Client: My target is 2-iminobutanoate/2-iminopropanoate deaminase from Buchnera aphidicola, and my binder is a nanobody, numbered sequentially along its chain.

The target sequence is: MKNIKSSNKEIKIYGPYAPYIKSGNLLYISGQIPIDNKNKFIPKNISEQTCLSLKNIKNILNINNLCMKHIIKTTIFTTKLEQLKEINLSYSNFFKKYTNLYPTRSCVGVLNLPKNVLIEIEVIASYK

The starting nanobody is: EVQLVESGGGLVQAGGSLRLSCVASGITMSKDVLAWYRQPPGNERDWVATIDGDKPSYADSVKGRFTVSRDNAKNTLYLQMNSLEPEDTATYYCWDIDEAIWGQGTLVTVSS

A model of the two together, with the target as the first chain:
């Protein structure tokens, strides 16, 4: 596991990928699973997982001098598409803290996700 | 500067009640997903209750005995614990999941 430091924060990666790449005016952020890296903790329910994945995304945005309002696209992968209402509640409550506008979004059901999490979220953000 | 502070723990006889509080400073919890966890002596943290918006959820072991609530005006999360049993003995932590911040914990000891 390699750590990438910026502004005294660490981003942990668990495989052969970059946590983010800046290209032109866009920031591509790798999918974030809902892990609390400080305590090595993954919550069990979908509401907590949605919130924590978005918090991990927010940390990466902040390292890159962006915030949630700069997200232009989210993609949600979930093993629990039948719980979309719970996902939407947590997602909307998180975004409303930072912006009045939602990014574009895809949400898809998948069979499995890394570390047996229920949700993984990737984003594209823009400096403009 | 940002912290969550639990209080209300202590020693209580089995069958008794306690109310735990978790007060936030440096952040506003009003829209956050909030949770209570507990860590029994020598064990890992176990989920107790979560509140998301106005929707509470509970671990099976505490359903009907514990109630989670929040007071947004006081920036405070509560856990009302009734009919306490010795197995409820643990350090109780609050967790603001949106901010990924844990409190320091408050010890609850339930004696027989």
């Amino acid at each position: 596991m390699k750590n990438i430091k910026s502004s005294n924060k660490e981003i942990k990666i668990y495989g052969p990928y970059a946590p983010y790449i800046k290209s032109g005016n866009l920031l591509y952020i790798s999918g974030q699973i809902p892990i609390d890296n400080k305590n090595k903790f993954i919550p069990k329910n979908i509401s907590e997982q949605t919130c924590l994945s978005l918090k991990n995304i927010k940390n990466i945005l902040n390292i890159n001098n962006l915030c949630m309002k700069h997200i232009i696209k989210t993609t949600i992968f979930t093993t629990k598409l039948e719980q979309l209402k719970e996902i939407n509640l947590s997602y909307s409550n998180f975004f409303k803290k930072y912006t009045n506008l939602y990014p574009t979004r895809s949400c898809v059901g998948v069979l499995n996700l890394p570390k047996n999490v229920l949700i993984e979220i990737e984003v594209i953000a823009s400096y403009k | 500067e940002v912290q969550l502070v639990e209080s209300g723990g202590g020693l209580v006889q089995a069958g008794g009640s306690l109310r735990l509080s978790c007060v936030a400073s440096g952040i506003t919890m009003s829209k956050d997903v909030l949770a209570w966890y507990r860590q029994p002596p020598g064990n890992e943290r176990d989920w107790v209750a979560t509140i998301d918006g106005d929707k509470p959820s509970y671990a099976d072991s505490v359903k009907g005995r514990f109630t989670v609530s929040r007071d947004n005006a006081k920036n405070t999360l509560y856990l009302q614990m009734n009919s306490l049993e010795p197995e409820d003995t643990a350090t109780y932590y609050c967790w603001d999941i949106d901010e990924a911040i844990w409190g320091q914990g408050t010890l609850v000891t339930v004696s027989s």

What is the site like?

Consultant: One helical stretch of the target supplies Ser47, Glu48, Cys51, Leu52 and Lys55, and another supplies Leu89, Ser90, Asn93, Phe94, Lys97 and Tyr98. Loop residues including Asp36, Phe41 and Pro43 lie alongside. All the structures and outcomes here come from computation, not from experiment.

Client: What does D52V in CDR2 do?

Consultant: It ranks higher than the start and becomes the best design so far. The binder's Asp52 hydrogen-bonds to the target's Ser47 and Ser90 and rests against Leu89. Valine gives up those bonds but stays against Leu89, which suggests that a nonpolar group suits this spot better than a charge that must shed its water.

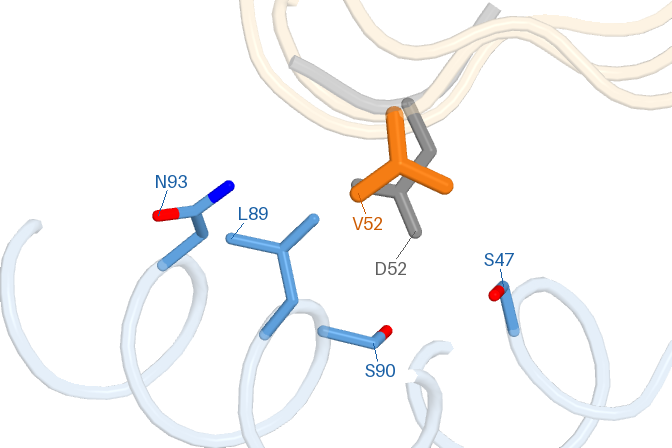
D52V near the target's Ser47, Leu89 and Ser90, with the old side chain gray, the new one orange and target residues blue. In every panel, a dashed line is a polar contact in that particular model; a bond that most other predictions lack is treated as absent in the text.

Client: With that carried forward, what about D98T in CDR3?

Consultant: This design is predicted to bind far better, and we keep it. Aspartate makes a salt bridge with the target's Lys97, whereas threonine nestles against Phe94, Lys97 and Tyr98. Next door, the binder's Glu99 picks up salt bridges to the target's Lys55 and Lys97 and a hydrogen bond to Tyr98. A neutral residue probably fits the aromatic patch better while leaving the lysines to Glu99.

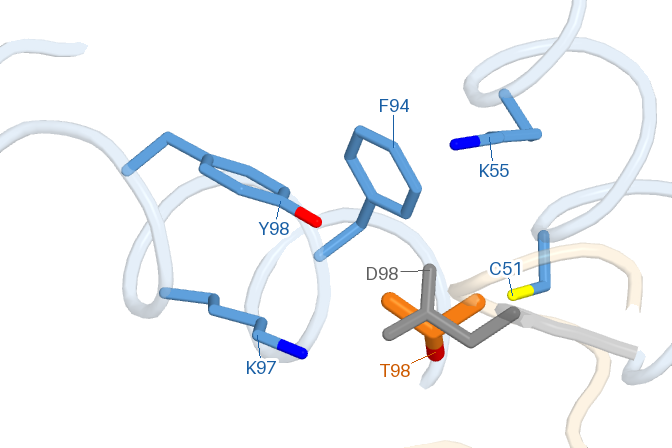
D98T beside the target's Phe94, Lys97 and Tyr98.

Client: And V52A on that design?

Consultant: It ranks far lower. The binder's Val52 now lies against the target's Leu89 and Asn93, but alanine only grazes Ser47, Leu89 and Ser90. The binder's Lys55 also loses Leu89, and new contacts elsewhere do not compensate. Being nonpolar seems insufficient here without the bulk to reach the target.

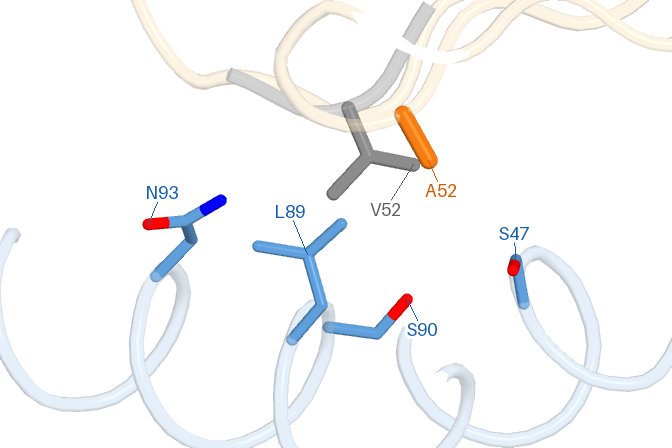
V52A with the target's Ser47, Leu89, Ser90 and Asn93.

Client: How does I97V in CDR3 fare?

Consultant: The ranking is about the same, so isoleucine stays. The binder's Ile97 sits against the target's Glu48, Cys51 and Leu52. Valine, one carbon shorter, holds Glu48 and Cys51 but lets go of Leu52, a contact that appears dispensable.

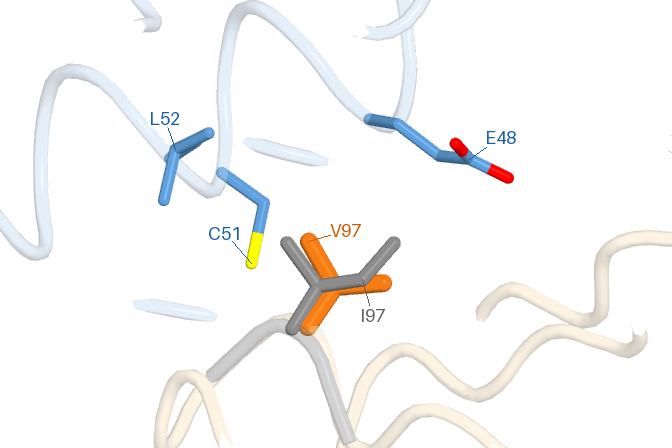
I97V facing the target's Glu48, Cys51 and Leu52.

Client: What about A100T?

Consultant: Predicted binding hardly changes, and the replacement is not kept. Either side chain leans on the target's Lys55. The binder's Thr98 gains a backbone hydrogen bond to that lysine, while Thr98 and Glu99 both lose the target's Tyr98, so the changes may cancel.

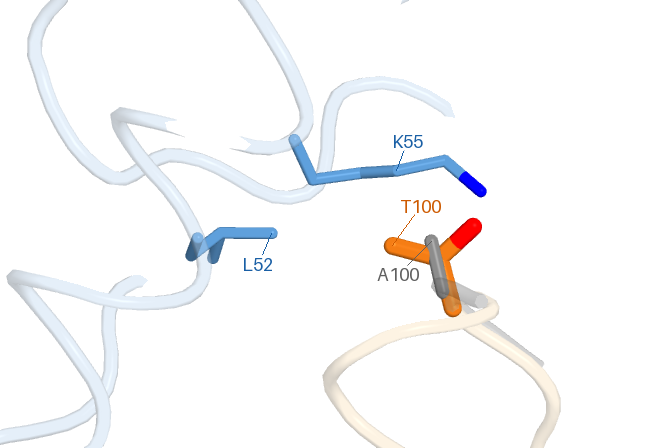
A100T near the target's Leu52 and Lys55.

Client: And I97M?

Consultant: That design ranks far lower. Isoleucine fits against the target's Glu48, Cys51 and Leu52, but with methionine the nanobody cannot be placed reliably, so there are no new contacts to interpret. A long, flexible chain may be a poor substitute for a compact, branched one.

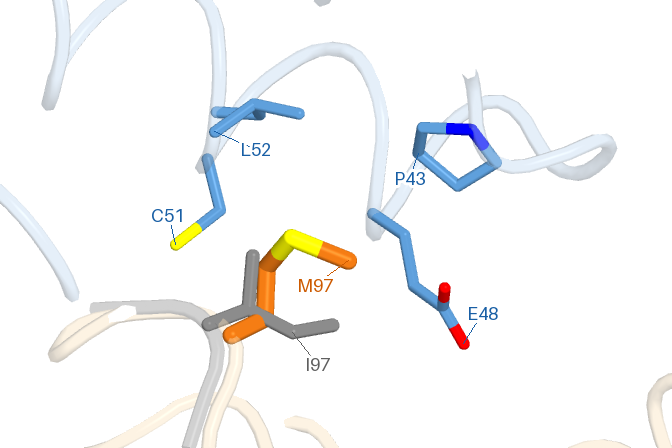
I97M among the target's Pro43, Glu48, Cys51 and Leu52.

Client: What happens with T28Y, V52A and E99D together?

Consultant: They are predicted to bind much worse, with no dependable model of the complex. The binder's Thr28 only brushes the target's Lys97, but Val52 covers Leu89, and Glu99 bridges to Lys55 and Lys97, which a shorter aspartate might struggle to do. V52A is already costly alone, so I cannot judge the other replacements.

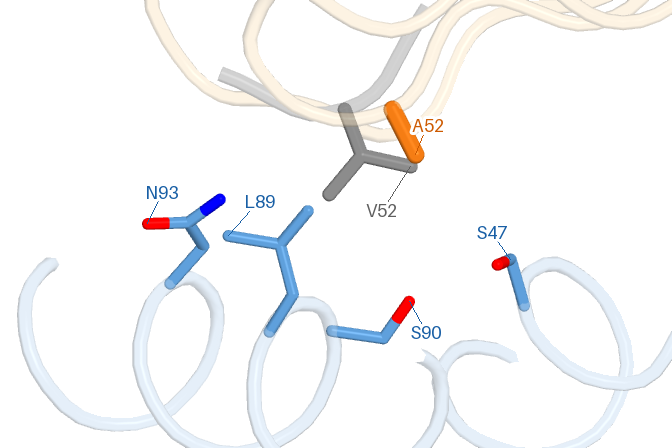
V52A, one of this design's replacements, near the target's Leu89 and Asn93.

Client: How about D32L in CDR1?

Consultant: It falls far lower in the ranking. The binder's Asp32 forms a salt bridge with the target's Lys97. Leucine is similar in size but has no charge to offer, and the nanobody's position becomes uncertain. That salt bridge may help to anchor CDR1.

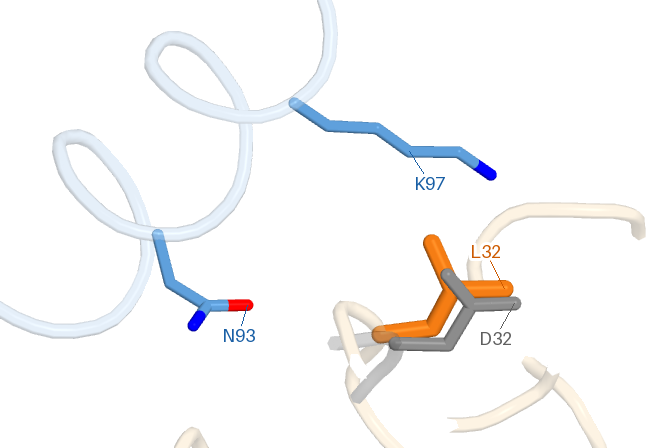
D32L beside the target's Asn93 and Lys97.

Client: And I97L?

Consultant: Leucine is predicted to bind far worse. It keeps the target's Glu48 but loses Cys51 and Leu52. Since leucine and isoleucine have the same atoms, shape is the likely cause: isoleucine and valine branch right next to the backbone, while leucine branches farther out and methionine not at all.

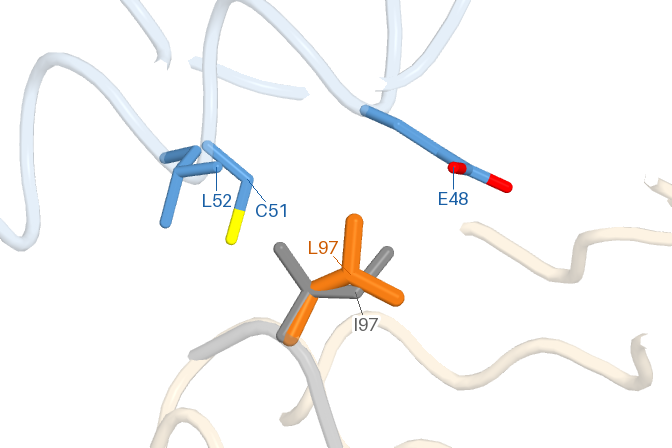
I97L with the target's Glu48, Cys51 and Leu52.

Client: What do V52A, W95R and T98N give?

Consultant: A design that ranks far lower and has no trustworthy docked position. Besides trimming Val52, it replaces the binder's Trp95, which spreads over the target's Phe41, Pro43 and Leu52, with a charged chain. It also puts a more polar residue where Thr98 meets the target's Phe94 and Tyr98. Each could weaken nonpolar packing, but their shares cannot be separated.

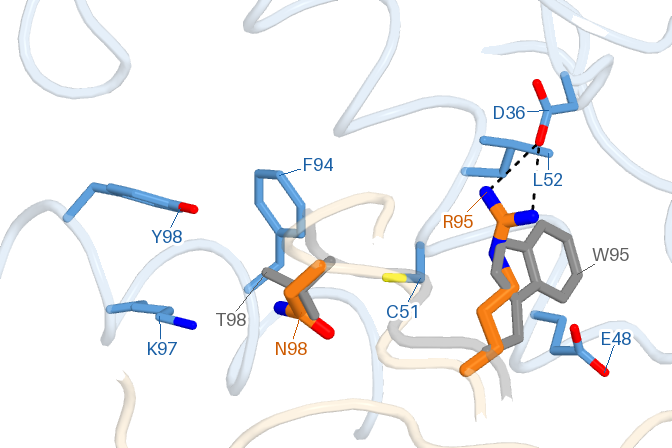
T98N and W95R with target residues including Leu52, Phe94 and Tyr98.

Client: What about K55T in the binder's CDR2?

Consultant: It ranks about level with the best design so far, so lysine remains. Both residues touch the target's Leu89. The contact presumably uses the carbon portion of the side chain and has little need for a positive charge.

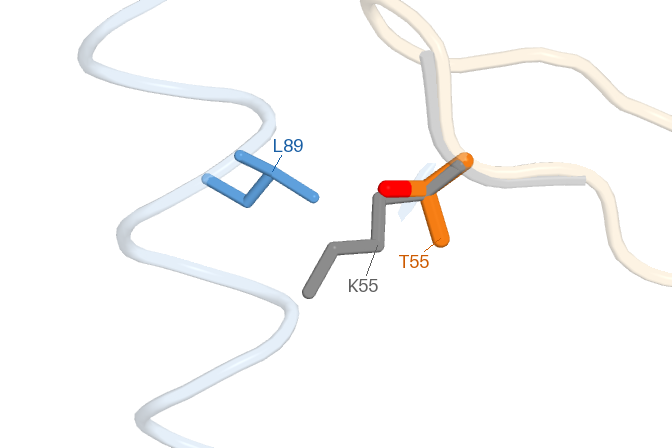
K55T next to the target's Leu89.

Client: And D32F, K55Y and W95L as a set?

Consultant: Predicted binding is much worse. The binder's Phe32 merely skims the target's Asn93 and Lys97, with no salt bridge, while Tyr55 still meets Leu89. Leu95 retains the target's Phe41 but misses Pro43 and Leu52, and the binder's Thr98 comes away from Phe94 and Tyr98. The lost charge and the smaller surface at position 95 are both plausible causes.

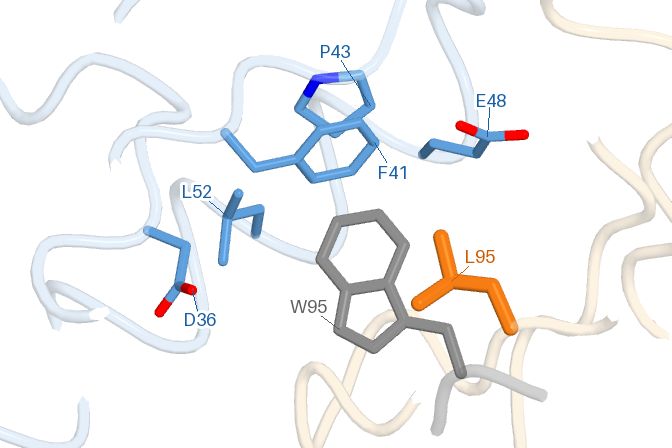
W95L near the target's Phe41, Pro43 and Leu52.

Client: How do D32W, T50S and I97M do?

Consultant: Together they rank far lower, and the modelled arrangement is unreliable. Tryptophan cannot reproduce the salt bridge from the binder's Asp32 to the target's Lys97. Serine keeps the hydroxyl with which the binder's Thr50 bonds to the target's Glu48, but lacks its methyl. I97M alone is enough for a large drop, so this says little about the others.

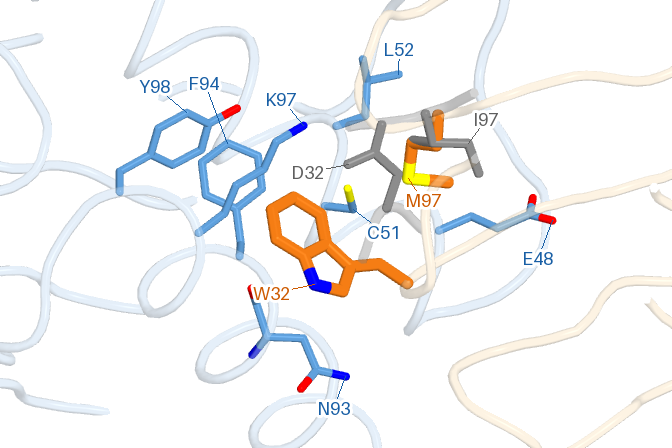
I97M and D32W with target residues including Glu48, Cys51 and Lys97.

Client: What about D32S, T50Y and G53R?

Consultant: This combination is predicted to bind far worse, again without a credible placement. It removes the binder's charge opposite the target's Lys97, puts a large ring where Thr50 meets Glu48, and adds a long side chain where Gly53 scarcely reaches Asn93. Crowding or the missing salt bridge could be responsible.

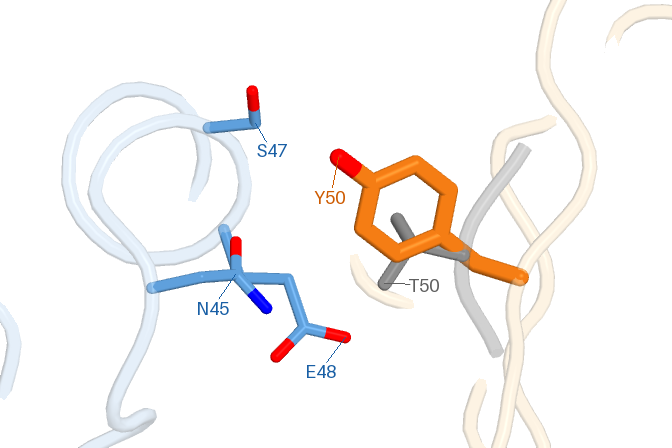
T50Y beside the target's Asn45, Ser47 and Glu48.

Client: And D32E, K55S and I97L?

Consultant: The design ranks much lower. The binder's Glu32 keeps the charge but finds no stable partner, and Ser55 stays on the target's Leu89. Leu97 does reach the target's Glu48, Cys51 and Leu52 this time, and adds a backbone hydrogen bond to Lys55. However, the binder's Val52 loses Leu89, and Trp95 loses Pro43 and Leu52. Leucine may fit only at its neighbors' expense, though the other replacements could contribute.

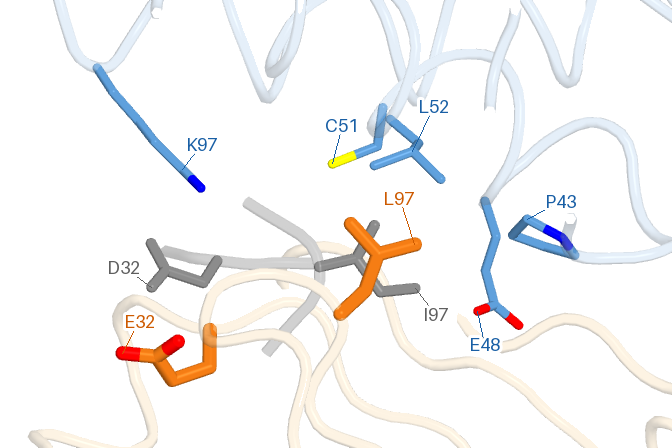
I97L and D32E with the target's Glu48, Cys51, Leu52 and Lys97.

Client: What comes of D32E, I97V and T98H?

Consultant: It is predicted to bind worse. Here the binder's Glu32 preserves the salt bridge to the target's Lys97, and Val97 holds Glu48 and Cys51. His98 touches the target's Phe94 and Lys97 and makes a backbone hydrogen bond to Lys55, but misses Tyr98. The binder's Glu99 loses its salt bridges. As I97V alone is neutral, suspicion falls on the other replacements.

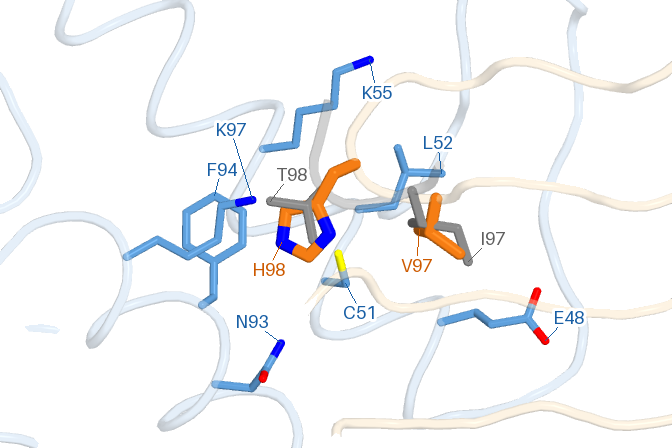
T98H and I97V near the target's Cys51, Lys55, Phe94 and Lys97.

Client: How about K31N, V33M and I97V?

Consultant: This one ranks higher and takes over as the best design so far. The binder's Asn31 keeps the backbone hydrogen bond that lysine makes to the target's Asn93, and Val97 again rests on Glu48 and Cys51. Where the binder's Val33 touches just Cys51, Met33 extends to Ser47, Glu48 and Ser90 as well, spanning both helices. That reach is an appealing explanation, but V33M is not tested alone, so the credit belongs to the set.

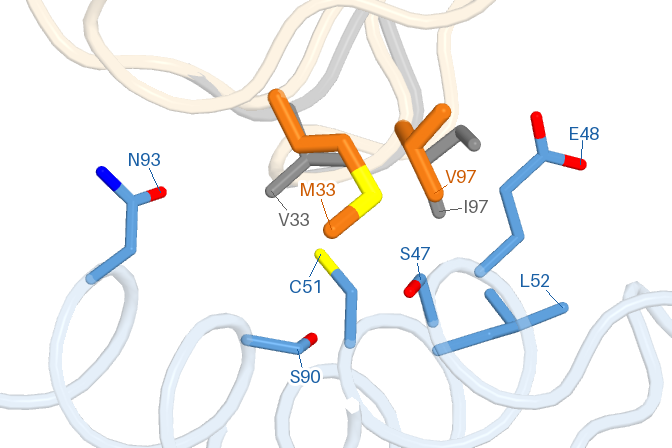
V33M and I97V with the target's Ser47, Glu48, Cys51 and Ser90.

Client: Building on that, what does T50V do?

Consultant: It ranks lower. The binder's Thr50 both presses against the target's Glu48 and hydrogen-bonds to it. Valine has nearly the same shape, with a methyl in place of the hydroxyl, and hardly meets Glu48. This points to the hydrogen bond as the useful feature.

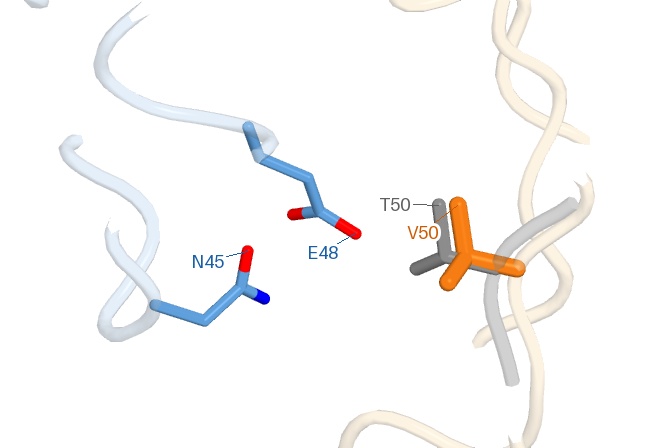
T50V near the target's Asn45 and Glu48.

Client: And V97M?

Consultant: Methionine is predicted to bind far worse. It keeps the target's Glu48 but loses Cys51. The binder's Met33 also slips off Ser90, Trp95 off Glu48, and Glu99 loses its salt bridge to the target's Lys55. As with I97M, the longer chain seems not to fit, and here it appears to unsettle its neighbors.

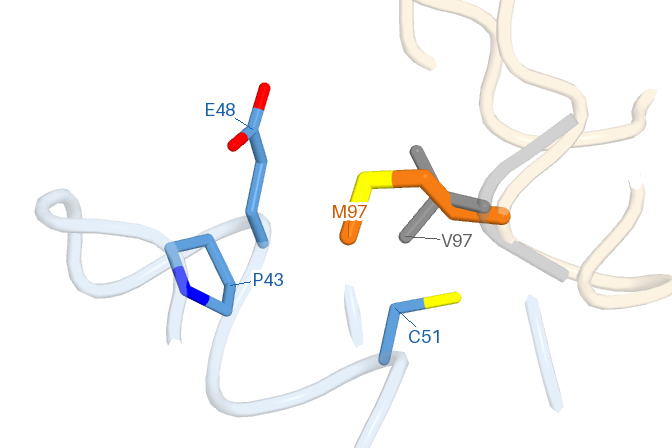
V97M with the target's Pro43, Glu48 and Cys51.

Client: Which design is best overall?

Consultant: The one carrying K31N, V33M, D52V, I97V and D98T. It ranks far higher than the start, and its interface is modelled with confidence, though real binding remains unknown.

Its sequence is: EVQLVESGGGLVQAGGSLRLSCVASGITMSNDMLAWYRQPPGNERDWVATIVGDKPSYADSVKGRFTVSRDNAKNTLYLQMNSLEPEDTATYYCWDVTEAIWGQGTLVTVSS

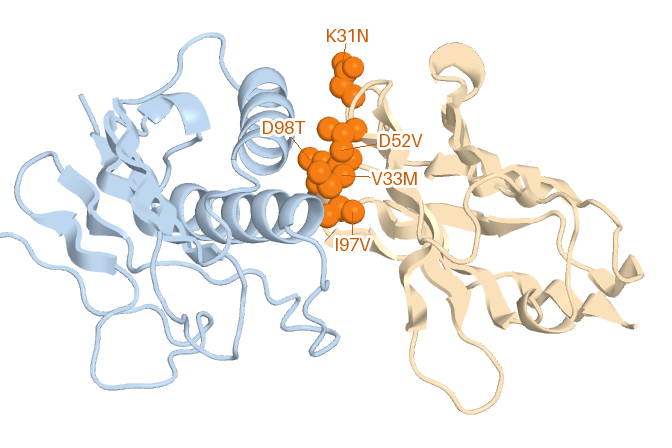
The final complex, with the target pale blue, the binder pale orange and side chains that differ from the start as orange spheres.

Client: So what does this target want from a binder?

Consultant: The predictions favor closely fitted packing with well-placed polar partners. At binder position 97, they favor valine or isoleucine against the target's Glu48 and Cys51. Position 52 suits valine against Leu89, and position 98 suits a small, neutral threonine against Phe94. The best design also has Met33 between the helices and Trp95 over the target's Phe41, Pro43 and Leu52, although neither is tested in isolation.

For polar contacts, they favor the binder's Thr50 hydroxyl toward the target's Glu48, with Asp32 facing the target's Lys97 and Glu99 reaching its Lys55 and Lys97. Binder positions 55 and 100 each tolerate threonine. The predictions argue against leucine or methionine at binder position 97, alanine at 52, aspartate at 52 or 98, and giving up the charge at 32 or the hydroxyl at 50.